# Mutations in a minibinder against adenine phosphoribosyltransferase

The target was adenine phosphoribosyltransferase from Actinomycetota.

Target sequence: MITLDDFDTFPDFPVPGVLFYDIAPILASPALFRAACDALTPPPGEGVDLIAGVDARGFIFAPVIAQDLGLGMTMVRKKGKMPGELLQADATIEYGSSELTLNPQGIEGKRVLVIDDVLATGGTALAVADLLERAGAASVQFGFLLEIGALPGREVLAGHLVHSALVV

Starting binder sequence: EGGFIILRVPKDYIEDFAKFLGISLEDLLNAKEDESYRGYMNARIIYVKYDPEKKTYFVIMQEVDDENQ

The predicted pose of the binder on its target:
């Protein structure tokens, strides 16, 4: 598991007195980057057939996990960034999520691991799960780099397995 | 959508930080549980918690994507 001690810190940024935590060492250090990707990956026996990366920060980690597991990946992207007959997120689940889209080809029957960077309230994640389920996914799991433990996101996603690299 | 920003702000500097963001101190501290609240830095505040042992506020913000502007 990654901790805040793995971040670099910068005092007096953006203004005097403030301590900024920089994620760069987690990405730049091979050991820390490996640890983050491992924390997002389900343990053996929790089968996954396909990785879904969420625009844009999920795209950092999703390809590594896909390659580690010998799987392909699909993208959940903002409207207008992909061609084809796309499914669009249900805005009634989460306001603003209606801009997320998914190409449903190749999803039917797949156990999907969704990779994104932050789990806060869980509303965007639920909208993504709905997209995948409408495309025919057999199950949906989640991996997040950062989970905010004081917010209800994990409870909102209680019907799904959730993996987090850092819980604060 | 965008990346997250993690900060610690000493209690003595929290008013100056709110001013930097262009919001009131009350709005900053109340945003700790309201994802809809949007700060100045092209980011919104998604979590604020006071740590009495360190006398600092722990602040998490999420960068907002400006594609629709």
């Amino acid at each position: 598991m990654i901790t805040l001690d793995d971040f670099d810190t910068f005092p007096d940024f953006p203004v005097p007195g403030v301590l900024f935590y920089d994620i760069a060492p987690i990405l730049a250090s091979p050991a820390l980057f490996r640890a983050a990707c491992d924390a997002l990956t389900p343990p053996p026996g929790e089968g996954v057939d396909l990785i879904a990366g969420v625009d844009a920060r999920g795209f950092i980690f999703a390809p590594v996990i896909a390659q580690d597991l010998g799987l392909g990946m699909t993208m959940v992207r903002k409207k207008g960034k992909m061609p084809g007959e796309l499914l669009q997120a249900d805005a009634t689940i989460e306001y603003g999520s209606s801009e997320l889209t998914l190409n449903p080809q190749g999803i039917e029957g797949k156990r999907v691991l969704v990779i994104d960077d932050v789990l806060a309230t869980g509303g965007t994640a639920l909208a993504v799960a709905d997209l995948l389920e409408r495309a025919g996914a057999a199950s949906v799991q989640f991996g997040f780099l950062l989970e905010i433990g004081a917010l209800p996101g994990r409870e909102v996603l209680a019907g799904h397995l959730v993996h987090s690299a850092l819980v604060v | 959508e965008g990346g997250f920003i993690i900060l610690r702000v000493p209690k003595d500097y929290i008013e100056d930080f709110a001013k930097f963001l262009g919001i009131s101190l009350e709005d900053l501290l109340n945003a700790k549980e309201d994802e809809s609240y949007r700060g100045y830095m092209n980011a919104r505040i998604i979590y604020v918690k006071y740590d009495p042992e360190k006398k600092t506020y722990f602040v998490i913000m999420q960068e907002v994507d400006d594609e629709n502007q």

All structures and effects on binding were predicted by computation, not measured.

## Round 1: Gly3 to Ser

Binder Gly3, in a loop, grazed target Arg57 and Asp117. With serine there, predicted affinity fell sharply, and the starting design was retained. The mutant could not be docked reliably, but the position may need glycine's small size or backbone flexibility.

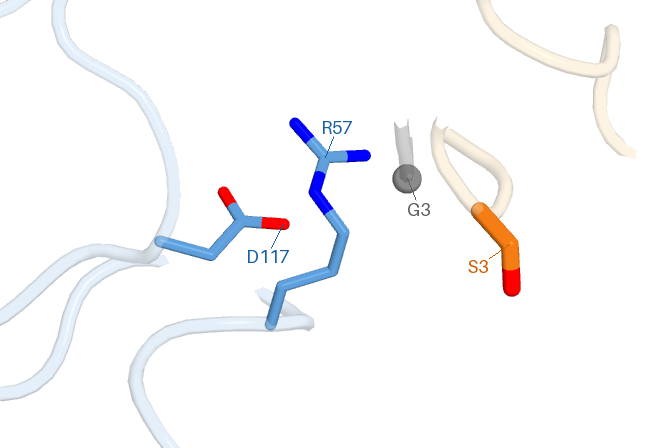
Gly3 to Ser near target Arg57 and Asp117, with the old residue in gray, the new in orange and target residues in blue. In every panel, a dashed line is a polar contact in that particular model; the text follows the consensus of the predictions, so the two can differ.

## Round 2: Tyr47 to Gln

Tyr47, on the binder's second strand, rested against target Ile148 and Ala150. Glutamine was computed to be strongly unfavorable and was dropped. No dependable binding mode emerged; a polar amide is probably a poor cover for these nonpolar residues.

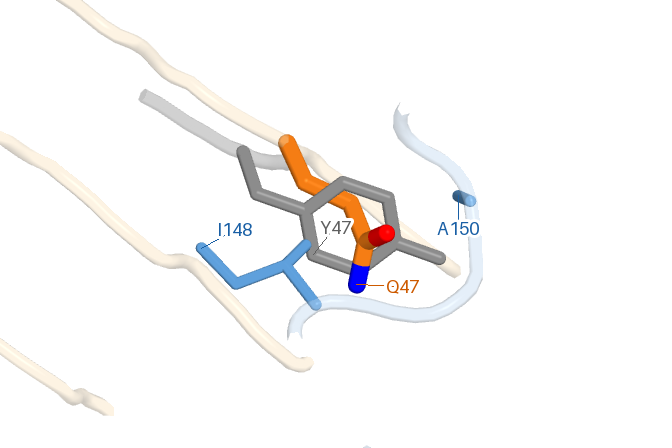
Tyr47 to Gln, with target Ile148 and Ala150.

## Round 3: Phe4 to His

On the binder's first strand, Phe4 sat among target Phe7, Ile23, Val118, Leu145 and Leu146. The histidine variant underperformed badly in silico and was discarded. Its placement was uncertain, though a polar ring would be expected to suit this hydrophobic pocket poorly.

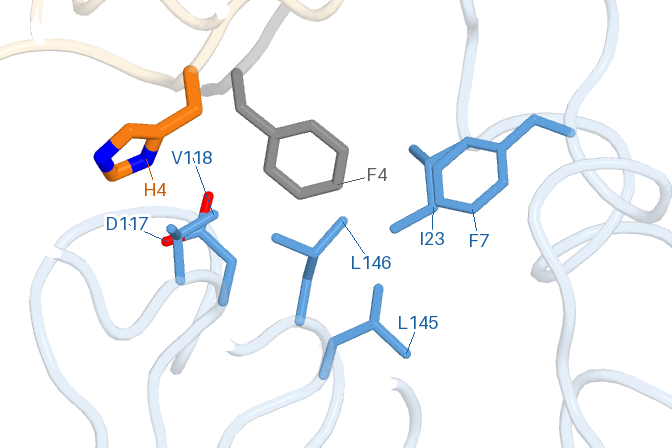
Phe4 to His, with target Phe7, Ile23, Val118, Leu145 and Leu146.

## Round 4: Tyr47 to Ile

Isoleucine next replaced binder Tyr47 beside target Ile148 and Ala150. Predicted affinity was lower, so tyrosine stayed. The complex again could not be modelled with confidence. The penalty was milder than with glutamine, suggesting that hydrophobicity helps here but shape also matters.

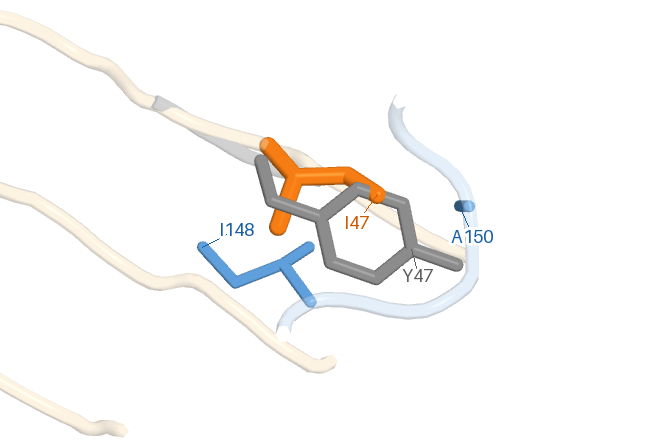
Tyr47 to Ile, with target Ile148 and Ala150.

## Round 5: Arg8 to Glu

Arg8, on the binder's first strand, shared a backbone hydrogen bond with target Leu19, and both lay against and hydrogen-bonded to target Tyr21. Predicted affinity rose greatly with glutamate, and this became the best design so far.

Glu8 preserved those interactions and added packing against target Leu19, while binder Phe4 lost contact with target Val118. A shorter, negatively charged side chain may fit this site better, although the contacts hardly explain so large a gain.

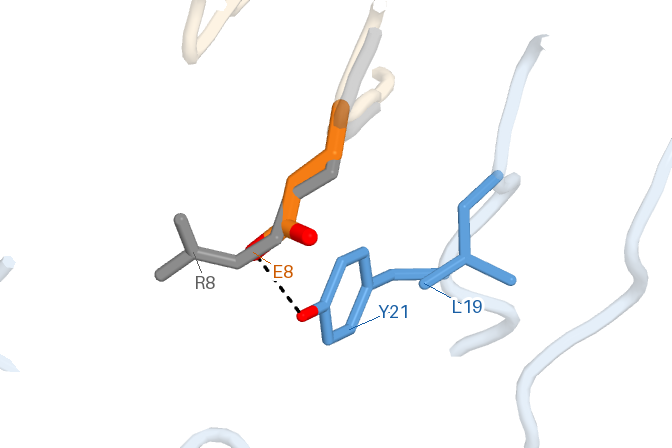
Arg8 to Glu, with target Leu19 and Tyr21.

## Round 6: Phe4 to Leu

Binder Phe4 now touched target Phe7, Ile23, Leu145 and Leu146. Changing it to leucine lowered predicted affinity, and the mutation was not kept. Leu4 reached only target Val118, and binder Ile60 lost contact with target Leu146. Taken with the histidine result, this suggests that the pocket needs both bulk and a nonpolar surface.

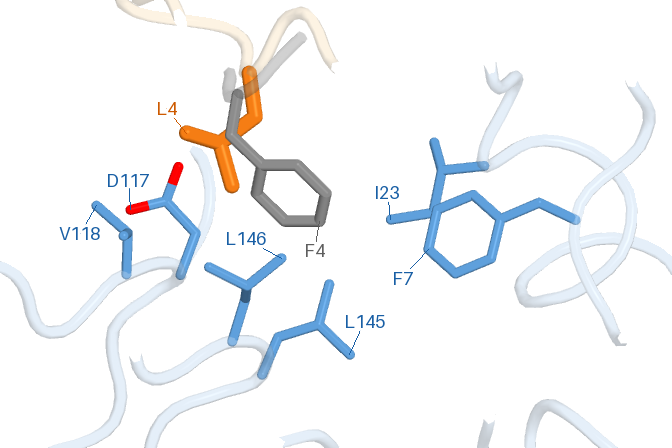
Phe4 to Leu, with target Phe7, Ile23, Val118, Leu145 and Leu146.

## Round 7: Glu33 to Ala

From a binder loop, Glu33 formed a hydrogen bond with target Thr121. Alanine left predicted affinity about the same and was not adopted. It made no persistent target contact, so the hydrogen bond probably contributed little.

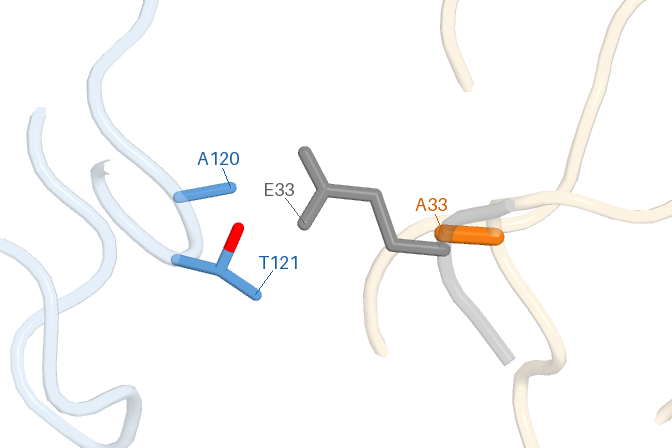
Glu33 to Ala, with target Ala120 and Thr121.

## Round 8: Tyr13 to Ala

Tyr13, in the binder's first helix, leaned on target Pro16 and Gly17. Truncation to alanine was computed to be roughly neutral, and tyrosine was retained. Ala13 only brushed those residues, while binder Phe17 gained contact with target Pro14. Either the ring was dispensable or the new contact offset its loss.

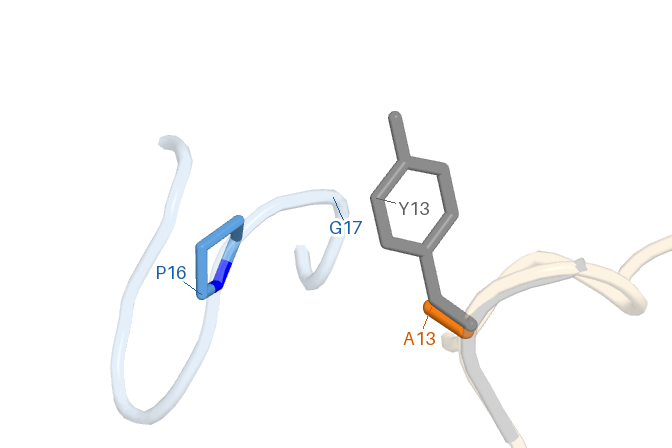
Tyr13 to Ala, with target Pro16 and Gly17.

## Round 9: Tyr47 to Phe and Phe58 to Leu

Binder Tyr47 covered target Ile148, Ala150 and Leu151, while Phe58, on the binder's third strand, met target Leu4 and Val168. The double mutant underperformed in silico and was set aside.

Phe47 held the tyrosine's contacts, but Leu58 had no stable partner. Binder Phe4 regained target Val118, and binder Asp65 lost its packing against target Lys78. Shortening residue 58 is a plausible cause, though neither mutation was tested alone.

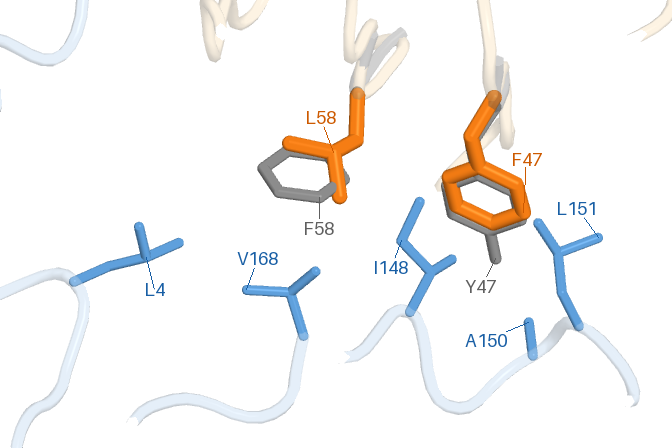
Tyr47 to Phe and Phe58 to Leu, with target Leu4, Ile148, Ala150, Leu151 and Val168.

## Round 10: Glu67 to Asp and Gln69 to Arg

In the binder's C-terminal tail, Glu67 lay near the like-charged target Glu99, and Gln69 skimmed target Lys78 and Lys81. Predicted affinity was essentially unchanged, and neither mutation was carried forward. Asp67 formed a salt bridge with target Lys81, whereas Arg69 made no lasting contact. Charge pairing in a presumably mobile tail may be worth little.

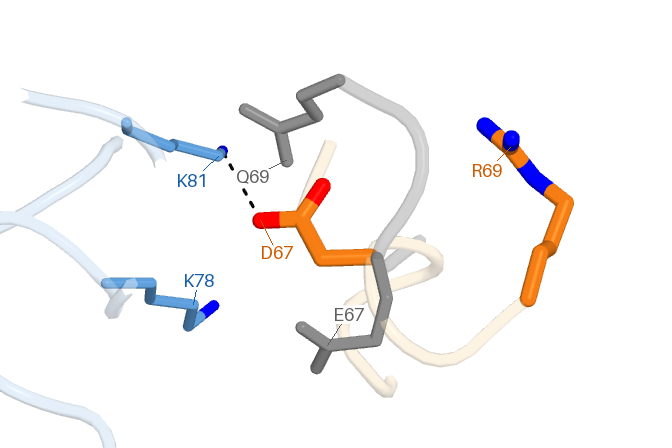
Glu67 to Asp and Gln69 to Arg near target Lys78 and Lys81, with the old binder overlaid on the new pose.

## Round 11: Pro10 to Lys

Pro10, on the binder's first strand, lay against target Gly17. The lysine variant had higher predicted affinity and became the best design so far, carrying Glu8 with it.

Lys10 kept the contact and added a backbone hydrogen bond to target Gly17, while binder Glu8 lost its packing against target Leu19. Proline lacks an amide hydrogen and restricts the backbone, so the gain may reflect better strand pairing more than lysine's charge.

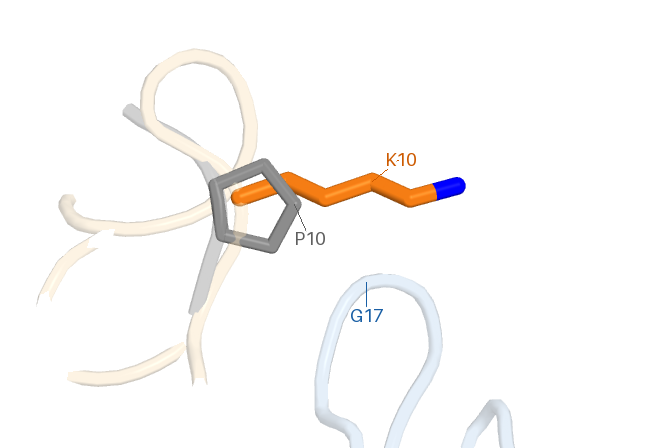
Pro10 to Lys, with target Gly17.

## Round 12: Gln62 to Arg

Gln62, on the binder's third strand, made glancing contact with target Val118. Arginine performed about equally in silico and was not taken up. It only grazed target Asp117 and Val118, forming no salt bridge with the aspartate.

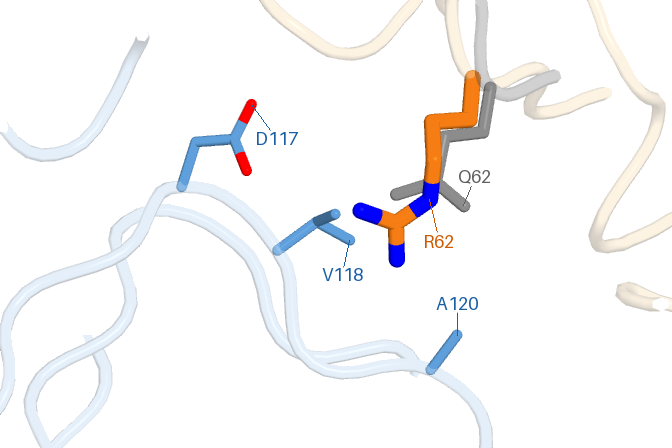
Gln62 to Arg, with target Asp117, Val118 and Ala120.

## Round 13: Glu33 to Ala, with Lys10 present

In the best design so far, Glu33 no longer had a consistent target contact. Alanine again made no appreciable difference to predicted affinity, and glutamate stayed. Ala33 lightly touched target Thr121, consistent with a peripheral role for this binder loop.

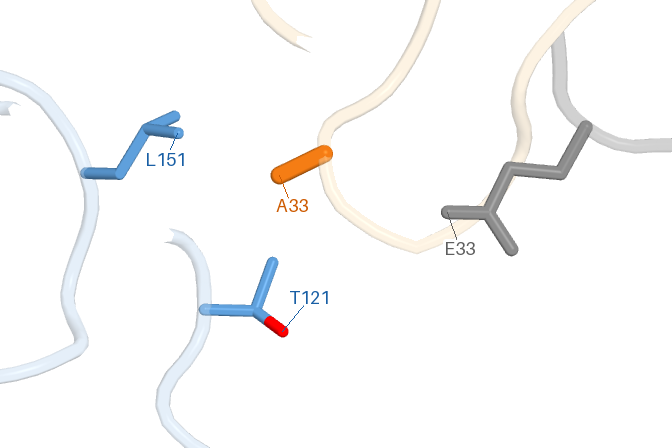
Glu33 to Ala near target Thr121 and Leu151, with the old binder overlaid on the new pose.

## Round 14: Leu7 to Trp

Leu7, on the binder's first strand, nestled against target Val18 and Phe20. Tryptophan was computed to be unfavorable and was rejected. It kept both partners and also reached target Pro14, but packing was lost between binder Ile6 and target Leu4, and between binder Glu8 and target Tyr21. The large ring may have nudged the strand out of position.

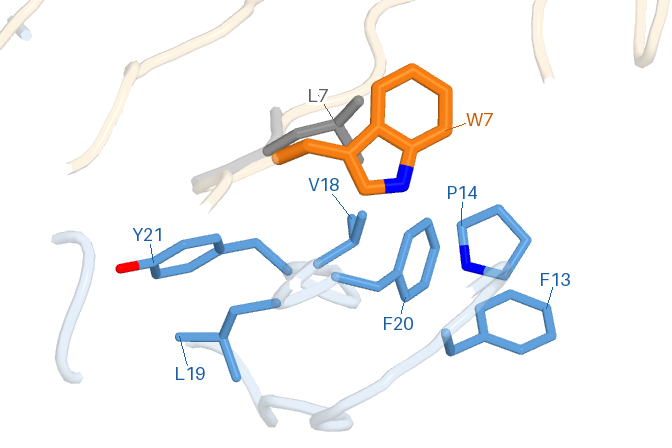
Leu7 to Trp, with target Pro14, Val18, Phe20 and Tyr21.

## Round 15: Tyr47 to Val and Phe58 to Ile

Beta-branched residues replaced binder Tyr47, which touched target Ile148, Ala150 and Leu151, and binder Phe58, which touched target Leu4 and Val168. Predicted affinity fell steeply, and both aromatic residues were retained.

Val47 preserved the tyrosine's contacts, but Ile58 did not steadily engage the target. Binder Phe4 lost target Asp117, Leu145 and Leu146 while gaining Val118, and binder Ile60 picked up target Val168. Removing both rings may have unsettled the fit of Phe4, though the two mutations' effects cannot be separated.

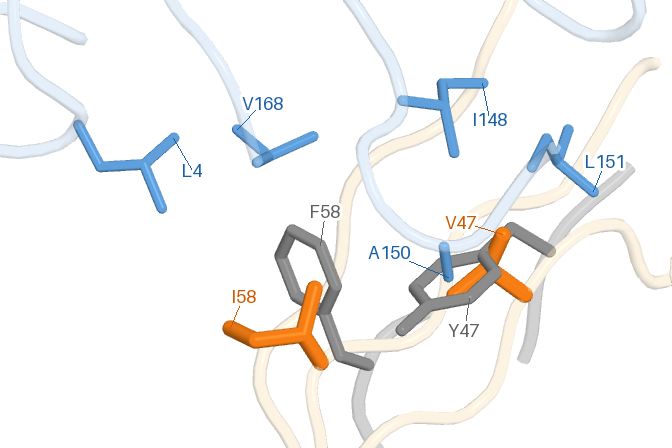
Tyr47 to Val and Phe58 to Ile, with target Leu4, Ile148, Ala150, Leu151 and Val168.

## Round 16: Glu8 to Trp

Binder Glu8 paired with the backbone of target Leu19 and lay against target Tyr21, with which it shared a hydrogen bond. Predicted affinity was far lower with tryptophan, so glutamate remained. No reliable complex was obtained. Since arginine also did much worse than glutamate, the site may favor a smaller or acidic side chain.

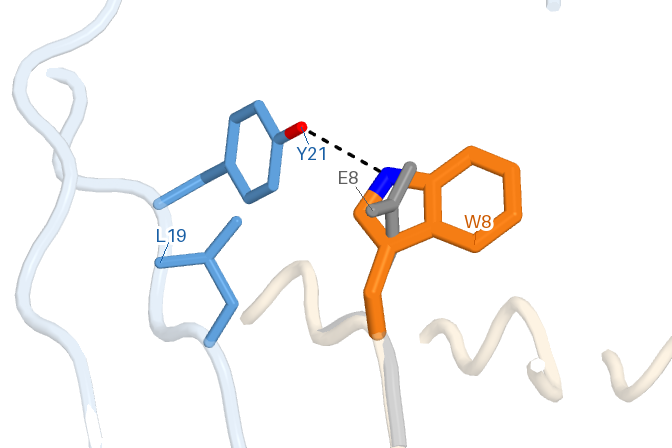
Glu8 to Trp, with target Leu19 and Tyr21.

## Round 17: Tyr40 to Trp and Ile45 to Pro

Neither Tyr40, in a binder loop, nor Ile45, on the binder's second strand, consistently touched the target. The double mutant outperformed the best design so far in silico and replaced it.

Trp40 settled against target Pro14 and Phe20, while Pro45 made no regular contact. Binder Phe4 exchanged target Asp117 for Val118. The larger ring's reach onto a nonpolar patch could explain the gain, but the proline may also have contributed.

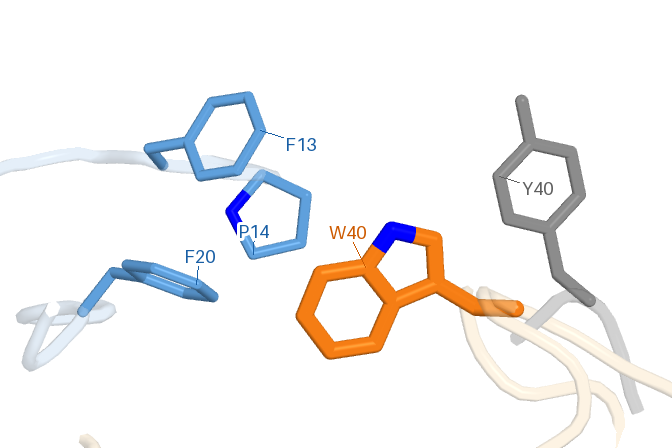
Tyr40 to Trp near target Phe13, Pro14 and Phe20, with the old binder overlaid on the new pose.

## Final design and predicted preferences

The best design overall combined Arg8 to Glu, Pro10 to Lys, Tyr40 to Trp and Ile45 to Pro. Its predicted affinity was far higher than that of the starting design, and its interface was modelled with confidence.

Final binder sequence: EGGFIILEVKKDYIEDFAKFLGISLEDLLNAKEDESYRGWMNARPIYVKYDPEKKTYFVIMQEVDDENQ

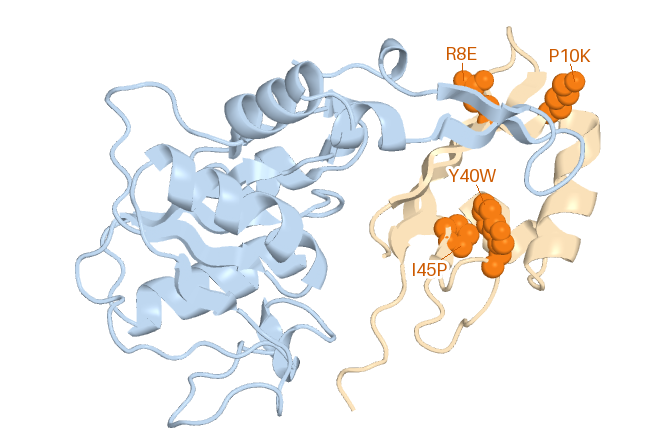
The final complex, with the target in pale blue, the binder in pale orange and side chains that differ from the start as orange spheres.

The predictions favor a binder whose first strand pairs, through residues 6, 8 and 10, with the backbone of target Tyr21, Leu19 and Gly17. Along that strand they prefer phenylalanine at 4 for the hydrophobic pocket, leucine over tryptophan at 7, glutamate at 8 and lysine over proline at 10, with glycine just before it at 3. They also favor designs with aromatic residues around the strand: binder Tyr47 over target Ile148, Ala150 and Leu151, binder Phe58 against target Leu4 and Val168, and binder Trp40, tested only with Pro45, against target Pro14 and Phe20.

The same predictions argue against smaller or more polar replacements for binder Phe4, glutamine or isoleucine at 47, shrinking residues 47 and 58 together, and tryptophan at 7 or 8. The changes tried at binder positions 13, 33, 62, 67 and 69 made little difference to predicted affinity.